The target was a bacterial GIY-YIG domain-containing protein.

Target sequence: MDDCARAGEAADGSAHGAALSEWSLYVLETAQGRLYTGISTDVARRLSEHEGGKRGARALRGKGPLTLCYQQVVGDRSRALKLEYRVKQLSVAAKRRLIAGELALDSLLGES

Starting minibinder sequence: NSEKAYQRYRELAKRAQALARKQGLSLEKIARAAAALNLIFRALQKLGLPTIDEKFFEKLVEYFKKQ

Modelled complex:
């Protein structure tokens, strides 16, 4: 497992907007070549926070420029959390297959 | 194989996002363009179609710049 991000920086979304959540899973690459996995209801805002806002993940400070390598809408918060955990467990090679569309995200939950 | 596809995509994505930064796009616009690029790249890979090229990304950057 080669994810440079803090595992606890998972949930970035509003708890009150529960109707049909639009959580996305994303993967970033740091300038040093390390991959960071996260989930968010707004990946563009979250990336902006990581790059230079004080609300970004601590593990990503000073690691820019960040490259957004992967994004996929995954559903509600519960599903997003499960997928985030599974993606963080993947080898670097498997993360690369995910990014290239050769590994299906849903297959990580035993569904294809 | 998948490693070649990944390296091709990675090279394009890095150059494209660097270009967008140099042209002064906001990080929000850069992220939106990058997400669109990844979605399209994966769709083309799944369909066995030719991969995107630098001209396609330049058009995406221009589109998001004008938003």
């Amino acid at each position: 497992m080669d994810d440079c991000a803090r595992a606890g920086e998972a949930a970035d979304g509003s708890a009150h907007g529960a109707a049909l959540s639009e959580w996305s899973l994303y993967v970033l690459e740091t300038a040093q070549g390390r991959l960071y996995t996260g989930i968010s209801t707004d990946v563009a805002r979250r990336l902006s926070e990581h790059e230079g806002g004080k609300r970004g993940a601590r593990a990503l400070r000073g690691k820019g420029p960040l490259t957004l390598c992967y994004q996929q809408v995954v559903g509600d918060r519960s599903r997003a959390l499960k997928l985030e955990y599974r993606v963080k467990q993947l080898s670097v090679a498997a993360k690369r297959r995910l990014i290239a569309g050769e590994l299906a995200l849903d297959s990580l939950l035993g569904e294809s | 194989n998948s490693e070649k596809a990944y390296q091709r995509y990675r090279e394009l994505a890095k150059r494209a996002q660097a270009l967008a930064r140099k042209q002064g796009l906001s990080l929000e616009k850069i992220a939106r363009a990058a997400a669109a690029l990844n979605l399209i790249f994966r769709a083309l890979q799944k369909l066995g179609l030719p991969t995107i090229d630098e001209k396609f990304f330049e058009k995406l950057v221009e589109y998001f710049k004008k938003q």

All structures and binding effects described here were computed, and none was measured.

## Variant 1: Y6D and N38W

In the starting binder, which served as the first reference, Y6 on helix 1 lay against target R96 and I99. N38 on helix 2 touched target Y70 and hydrogen-bonded to the backbone of C69, Q71 and I99. Together, Y6D and N38W were expected to reduce affinity. The binder shifted, D6 only grazed target I99, and W38 spread over target L68 through Q71, keeping the bond to C69 alone. Either swap could have been responsible.

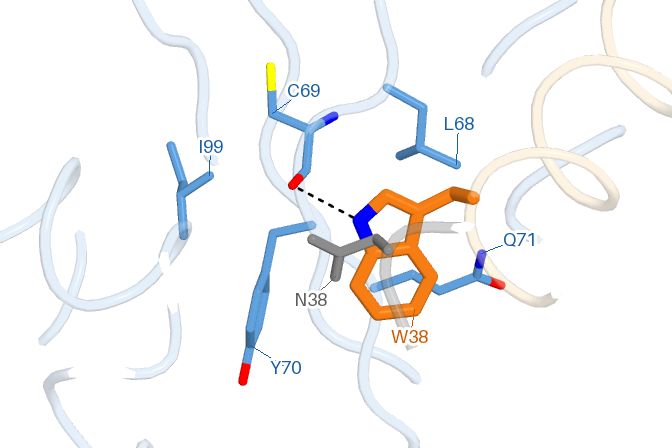
N38W near target L68, C69, Y70, Q71 and I99, with the old side chain gray, the new one orange and target residues blue. These views use one predicted model apiece and draw its polar contacts as dashes; the text follows the consensus of the predictions, so the two can differ.

## Variant 2: N38T

N38T alone replaced the amide that bonded to the target backbone with a short, branched alcohol. Predicted binding was weaker. T38 rested against target L68, Y70 and Q71 without those hydrogen bonds. One plausible cost was placing a hydroxyl in the interface with no partner to replace the water it gave up.

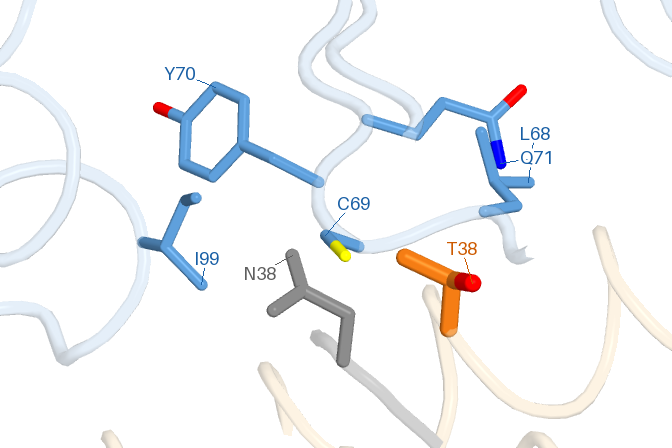
N38T beside target L68, C69, Y70, Q71 and I99.

## Variant 3: Y9E and Q17W

Y9E and Q17W both changed helix 1. Y9 had touched target C69 and I99 and bonded to the C69 backbone, while Q17 had touched target T67 and bonded to the L68 backbone. The variant came out far behind in the prediction. In a shifted pose, E9 had no lasting target contact, and W17 met target L47 and the L66 backbone instead. A charge near a nonpolar patch and a bulky ring in glutamine's place were both possible causes.

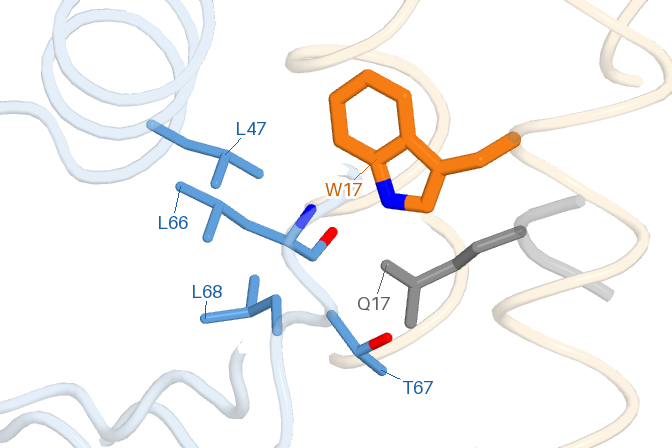
Q17W with target L47, L66, T67 and L68.

## Variant 4: A34W

A34W put the largest side chain on helix 2, where an alanine methyl had met target L68. The swap was expected to hurt. W34 reached target Y70 and Q71 as well as L68, but binder Y9 no longer nestled against target C69, and binder A35 lost target Q71. The ring may have won its contacts by crowding out others.

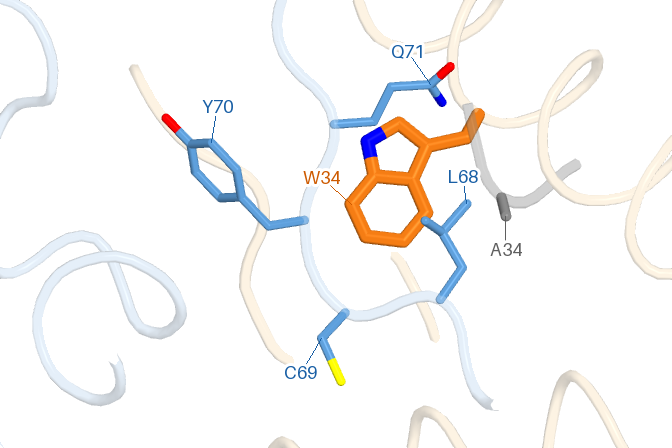
A34W near target L68, C69, Y70 and Q71, with the old binder laid onto the new pose.

## Variant 5: Y9F

Y9F removed the hydroxyl from the helix 1 tyrosine that bonded to the target C69 backbone and touched C69 and I99. Predicted binding was about the same, and the reference stayed. F9 only brushed target L68. Elsewhere, the salt bridge from binder R21 to target E51 disappeared, and one formed from binder R32 to target D42. The hydroxyl seemed dispensable, perhaps because other contacts compensated.

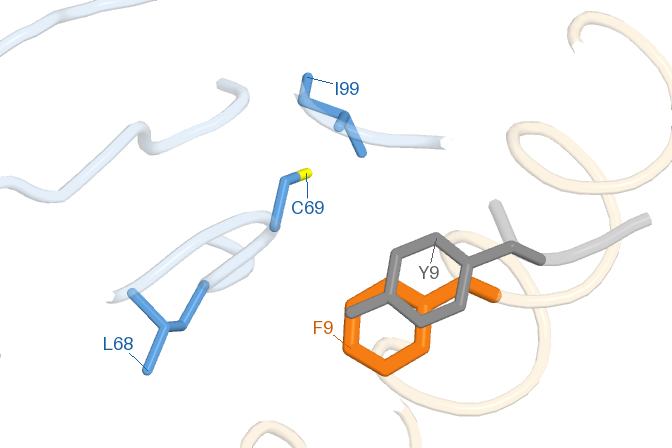
Y9F beside target L68, C69 and I99.

## Variant 6: A31I

A31I enlarged a helix 2 alanine that sat against target A44 and L47. It was greatly inferior by the score. The binder could not be placed reliably, so there were no new contacts to interpret. Isoleucine matched the nonpolar chemistry here but was probably too large for the space.

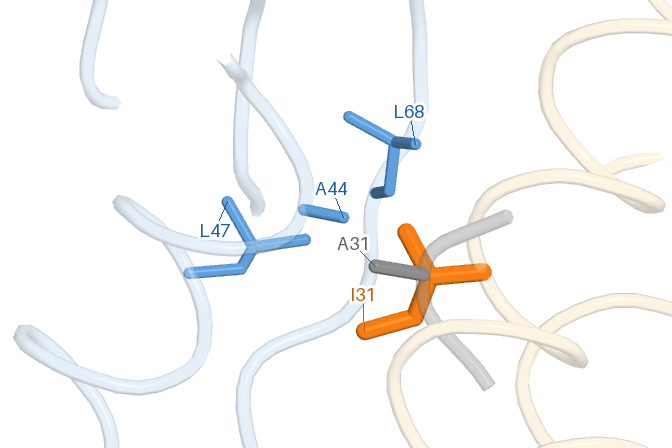
A31I with target A44, L47 and L68.

## Variant 7: N38V

N38V put a nonpolar side chain in place of the asparagine that touched target Y70 and bonded to the nearby backbone. The variant came out roughly level in the prediction and was not kept. V38 lay against target L68 and Y70, suggesting that nonpolar contact could stand in for the hydrogen bonds. Valine resembles threonine with a methyl replacing the hydroxyl, which supported the idea that an unpaired polar group had burdened N38T.

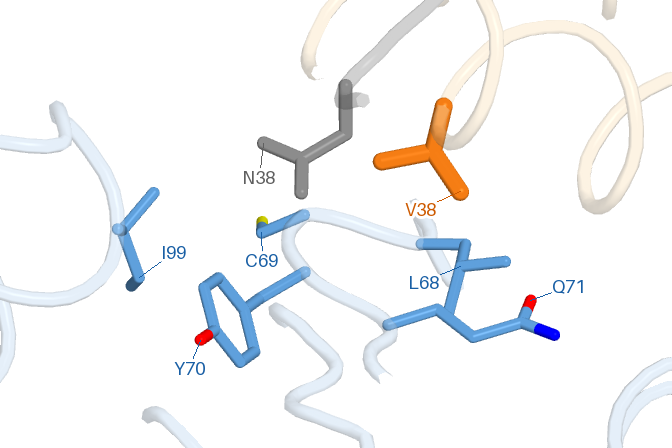
N38V among target L68, C69, Y70, Q71 and I99.

## Variant 8: A13P and R42P

A13P changed a helix 1 residue that grazed target T67. R42P removed a helix 2 arginine that touched target Y70 and G101 and hydrogen-bonded to Q72 and the Q71 backbone. The pair was expected to reduce affinity sharply, and no dependable pose emerged. Proline lacks the backbone NH that a helix needs for its hydrogen bonds, so either helix may have been distorted, on top of losing the arginine.

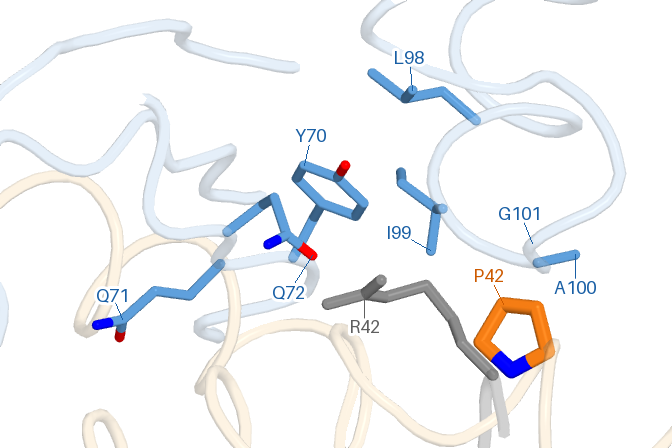
R42P laid onto the earlier design's pose, with target Y70, Q71, Q72 and L98 through G101.

## Variant 9: K14N and E28F

K14N shortened a helix 1 lysine that lay against target T67, and E28F put a ring on helix 2 where glutamate had met target A44. Predicted binding was much weaker. The binder's position was uncertain, so contacts offered no explanation. Lost reach at position 14 and added bulk at position 28 could not be told apart.

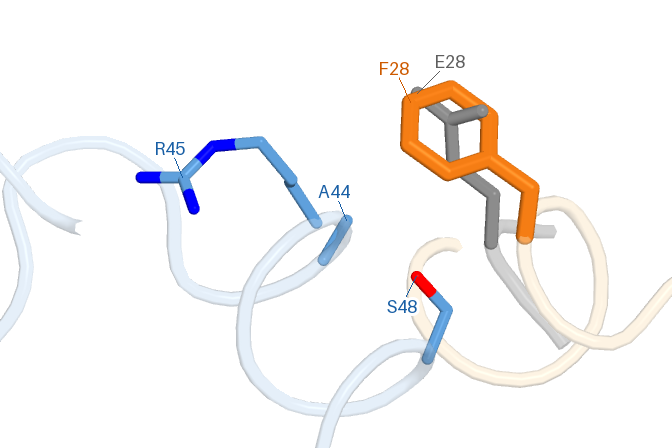
E28F near target A44, R45 and S48.

## Variant 10: A31V

A31V added two methyl groups to the helix 2 alanine facing target A44 and L47. It was expected to enhance affinity and became the reference. V31 fitted against target V43, A44 and L68, and binder L27 gained target L47, although binder R21 and R42 lost bonds to the target backbone. Valine probably filled a small nonpolar hollow that isoleucine, just one carbon larger, overfilled.

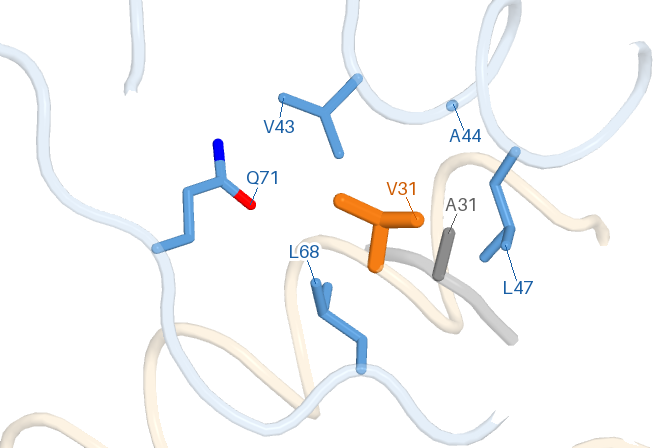
A31V with target V43, A44, L47, L68 and Q71.

## Variant 11: A13K and L27Y

A13K lengthened a helix 1 residue that skimmed target T67 and L68, while L27Y replaced a helix 2 leucine resting on target L47 and S48. The prediction put this variant far behind the reference. K13 made only glancing contact, Y27 spread to target A44 and E51, and binder Y9 lost its hold on target C69. Added bulk at either site may have disturbed the seating of helix 1.

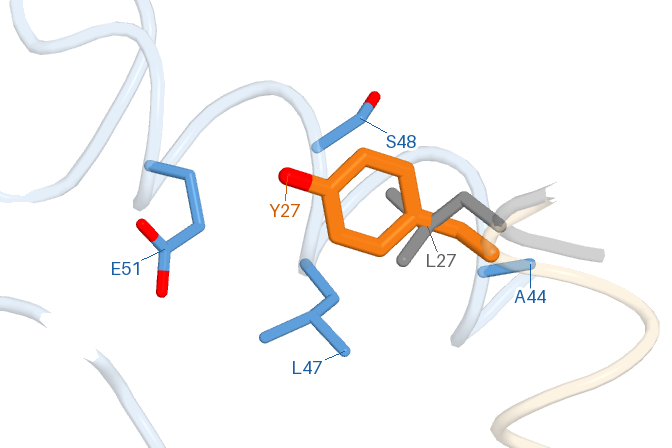
L27Y beside target A44, L47, S48 and E51.

## Variant 12: Y6Q and A34F

Y6Q replaced a tyrosine that, in this reference, bonded to target E29 and touched R96 and I99. A34F enlarged the alanine against target L68. Expected affinity hardly changed, and neither swap was kept. Q6 touched target R96 and A100 and bonded to E102, whereas F34 only grazed target L68. Binder E3 lost its salt bridge to target R96, so gains and losses may have cancelled.

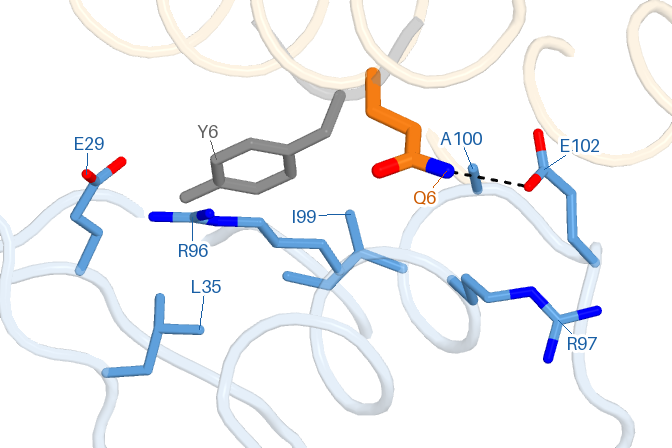
Y6Q with target E29, L35, R96, R97, I99, A100 and E102.

## Variant 13: A35S and K46A

On helix 2, A35S added a hydroxyl to a residue touching target Q71, and K46A trimmed a lysine with no persistent target contact. The pair came out ahead in the prediction, and both swaps joined A31V in the reference. S35 hydrogen-bonded to target Q71, while A46 stayed out of steady contact. Giving the glutamine a small polar partner was a plausible benefit, but neither swap was tested alone, and alanine's preference for helices could also have contributed.

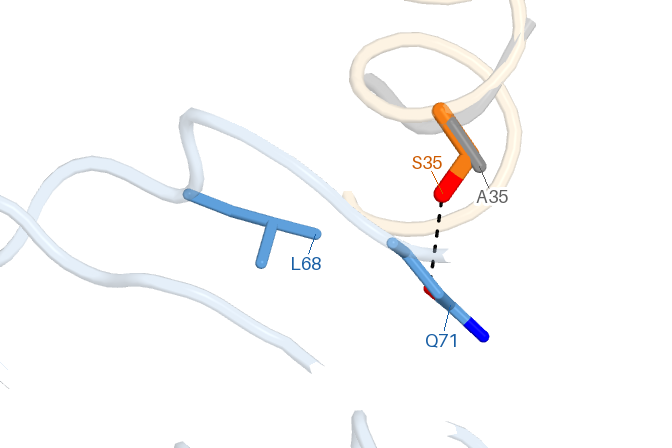
A35S beside target L68 and Q71.

## Variant 14: Q17Y

Q17Y placed a ring on helix 1 where glutamine touched target T67 and L68 and bonded to the L68 backbone. It was expected to hurt badly. Y17 kept the same partners, so its own contacts did not explain the drop. The larger side chain may have unsettled the wider fit, since binder K14 lost target T67, binder V31 lost target L68, and binder S35 lost its bond to target Q71.

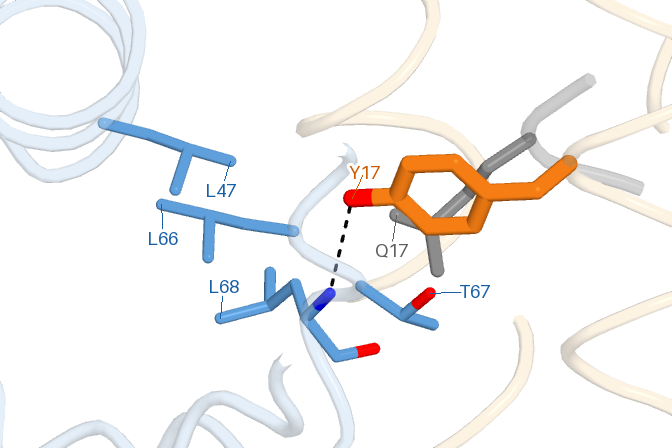
Q17Y near target L47, L66, T67 and L68.

## Variant 15: Q17R

Q17R exchanged the same glutamine, beside target T67 and L68, for a longer, positively charged residue. Predicted binding was far weaker, and the model found no convincing placement. Arginine can donate hydrogen bonds too, which suggested that glutamine's size and shape mattered along with its polarity.

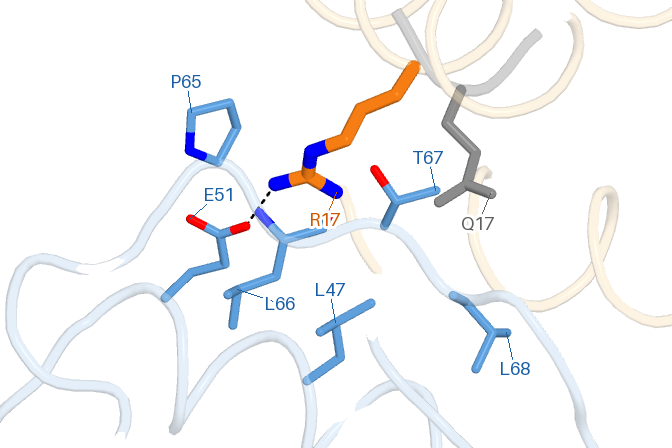
Q17R with target L47, E51 and P65 through L68.

## Variant 16: N38D and Q45Y

N38D made an acid of the amide that touched target Y70 and bonded to the C69 and I99 backbone. Q45Y changed a residue farther along helix 2 that brushed target A100 and E102. By the score, the variant was far inferior, and its pose was unreliable. Aspartate cannot donate to backbone carbonyls and is costly to bury, making it a likely culprit, though Q45Y could not be excluded.

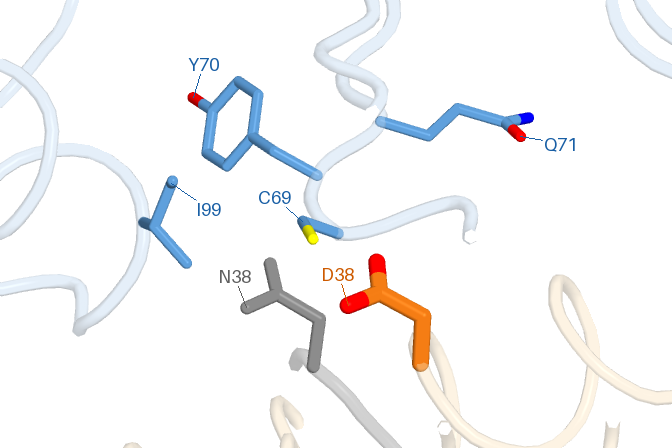
N38D beside target C69, Y70, Q71 and I99.

## Variant 17: Y9L

Y9L took away the helix 1 tyrosine that touched target I99 and bonded to the C69 backbone. A large reduction in affinity was expected. L9 still met target I99, but binder Q17 and V31 no longer lay against target L68. Because Y9F had given up the same hydrogen bond with little effect in an earlier reference, the ring's shape or reach probably mattered more than its hydroxyl.

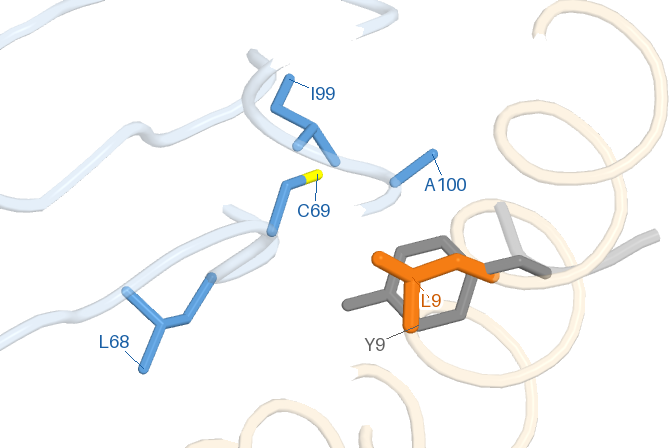
Y9L with target L68, C69, I99 and A100.

## Variant 18: F57V

F57V shrank a helix 3 residue that had no steady contact with the target. The swap was expected to help and was carried into the reference. V57 made no steady contact either, so the interface did not explain the gain. A change in how the binder's own helices fitted together was one possibility.

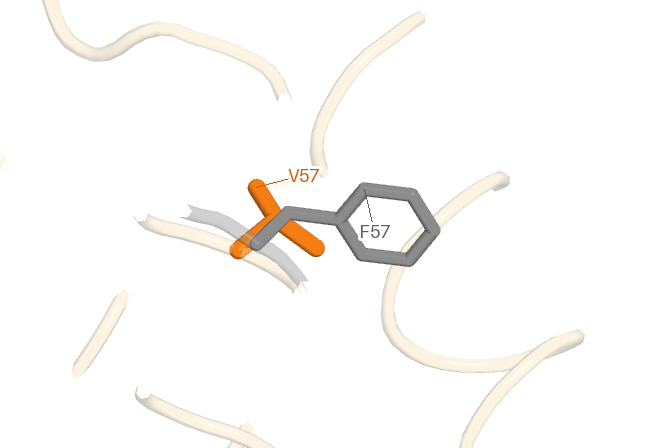
F57V, with no target residue close enough to be drawn.

## Variant 19: Q17I and R42I

Q17I removed the helix 1 amide that lay against target T67 and L68 and bonded to the L68 backbone. R42I replaced the helix 2 arginine resting on target Y70 and G101. This variant fell far behind in the prediction and gave no trustworthy pose. Isoleucine offers neither glutamine's hydrogen bonding nor arginine's reach, and either loss may have mattered.

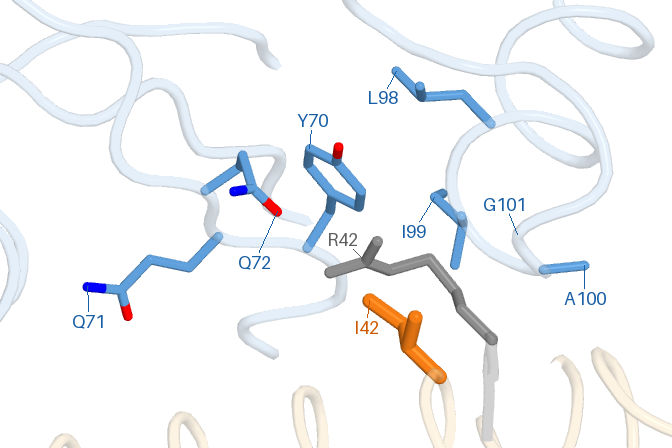
R42I near target Y70, Q71, Q72 and L98 through G101.

## The final design and what the predictions favored

The best design was variant 18, which carried A31V, A35S, K46A and F57V. Its predicted binding was much stronger than that of the start, and its interface was modelled with confidence.

Final sequence: NSEKAYQRYRELAKRAQALARKQGLSLEKIVRAASALNLIFRALQALGLPTIDEKFVEKLVEYFKKQ

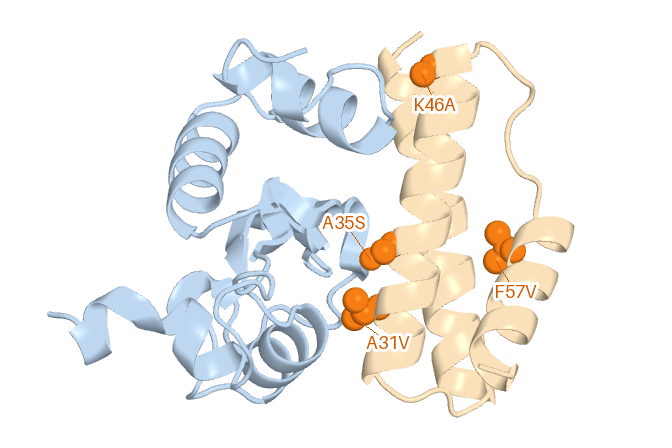
The whole final complex, with the target pale blue, the binder pale orange and side chains that differ from the start as orange spheres.

The predictions favored a binder whose first two helices engaged the target strand from T67 to Q71 and the helices beside it. On helix 1, they preferred an aromatic ring at position 9 and glutamine at 17, bonded to the target L68 backbone. Binder Y6 also touched target R96 and I99. Salt bridges joined binder E3 to target R96, binder R10 and K14 to target E29, and binder R21 to target E51, though no variant isolated their value.

On helix 2, the predictions favored valine at 31, a small residue at 34, and asparagine or, about equally, valine at 38. Serine at 35, facing target Q71, was favored together with alanine at 46. Binder L27, F41 and R42 completed the surface but were never changed singly. Away from the interface, valine was preferred to phenylalanine at 57.

The single swaps to avoid, by prediction, were leucine at 9, tyrosine or arginine at 17, isoleucine at 31, tryptophan at 34 and threonine at 38. Helix prolines and an acid at 9 or 38 also fared poorly, although only in paired swaps. Overall, the modelled interface favored closely fitted side chains over larger ones that simply touched more of the target.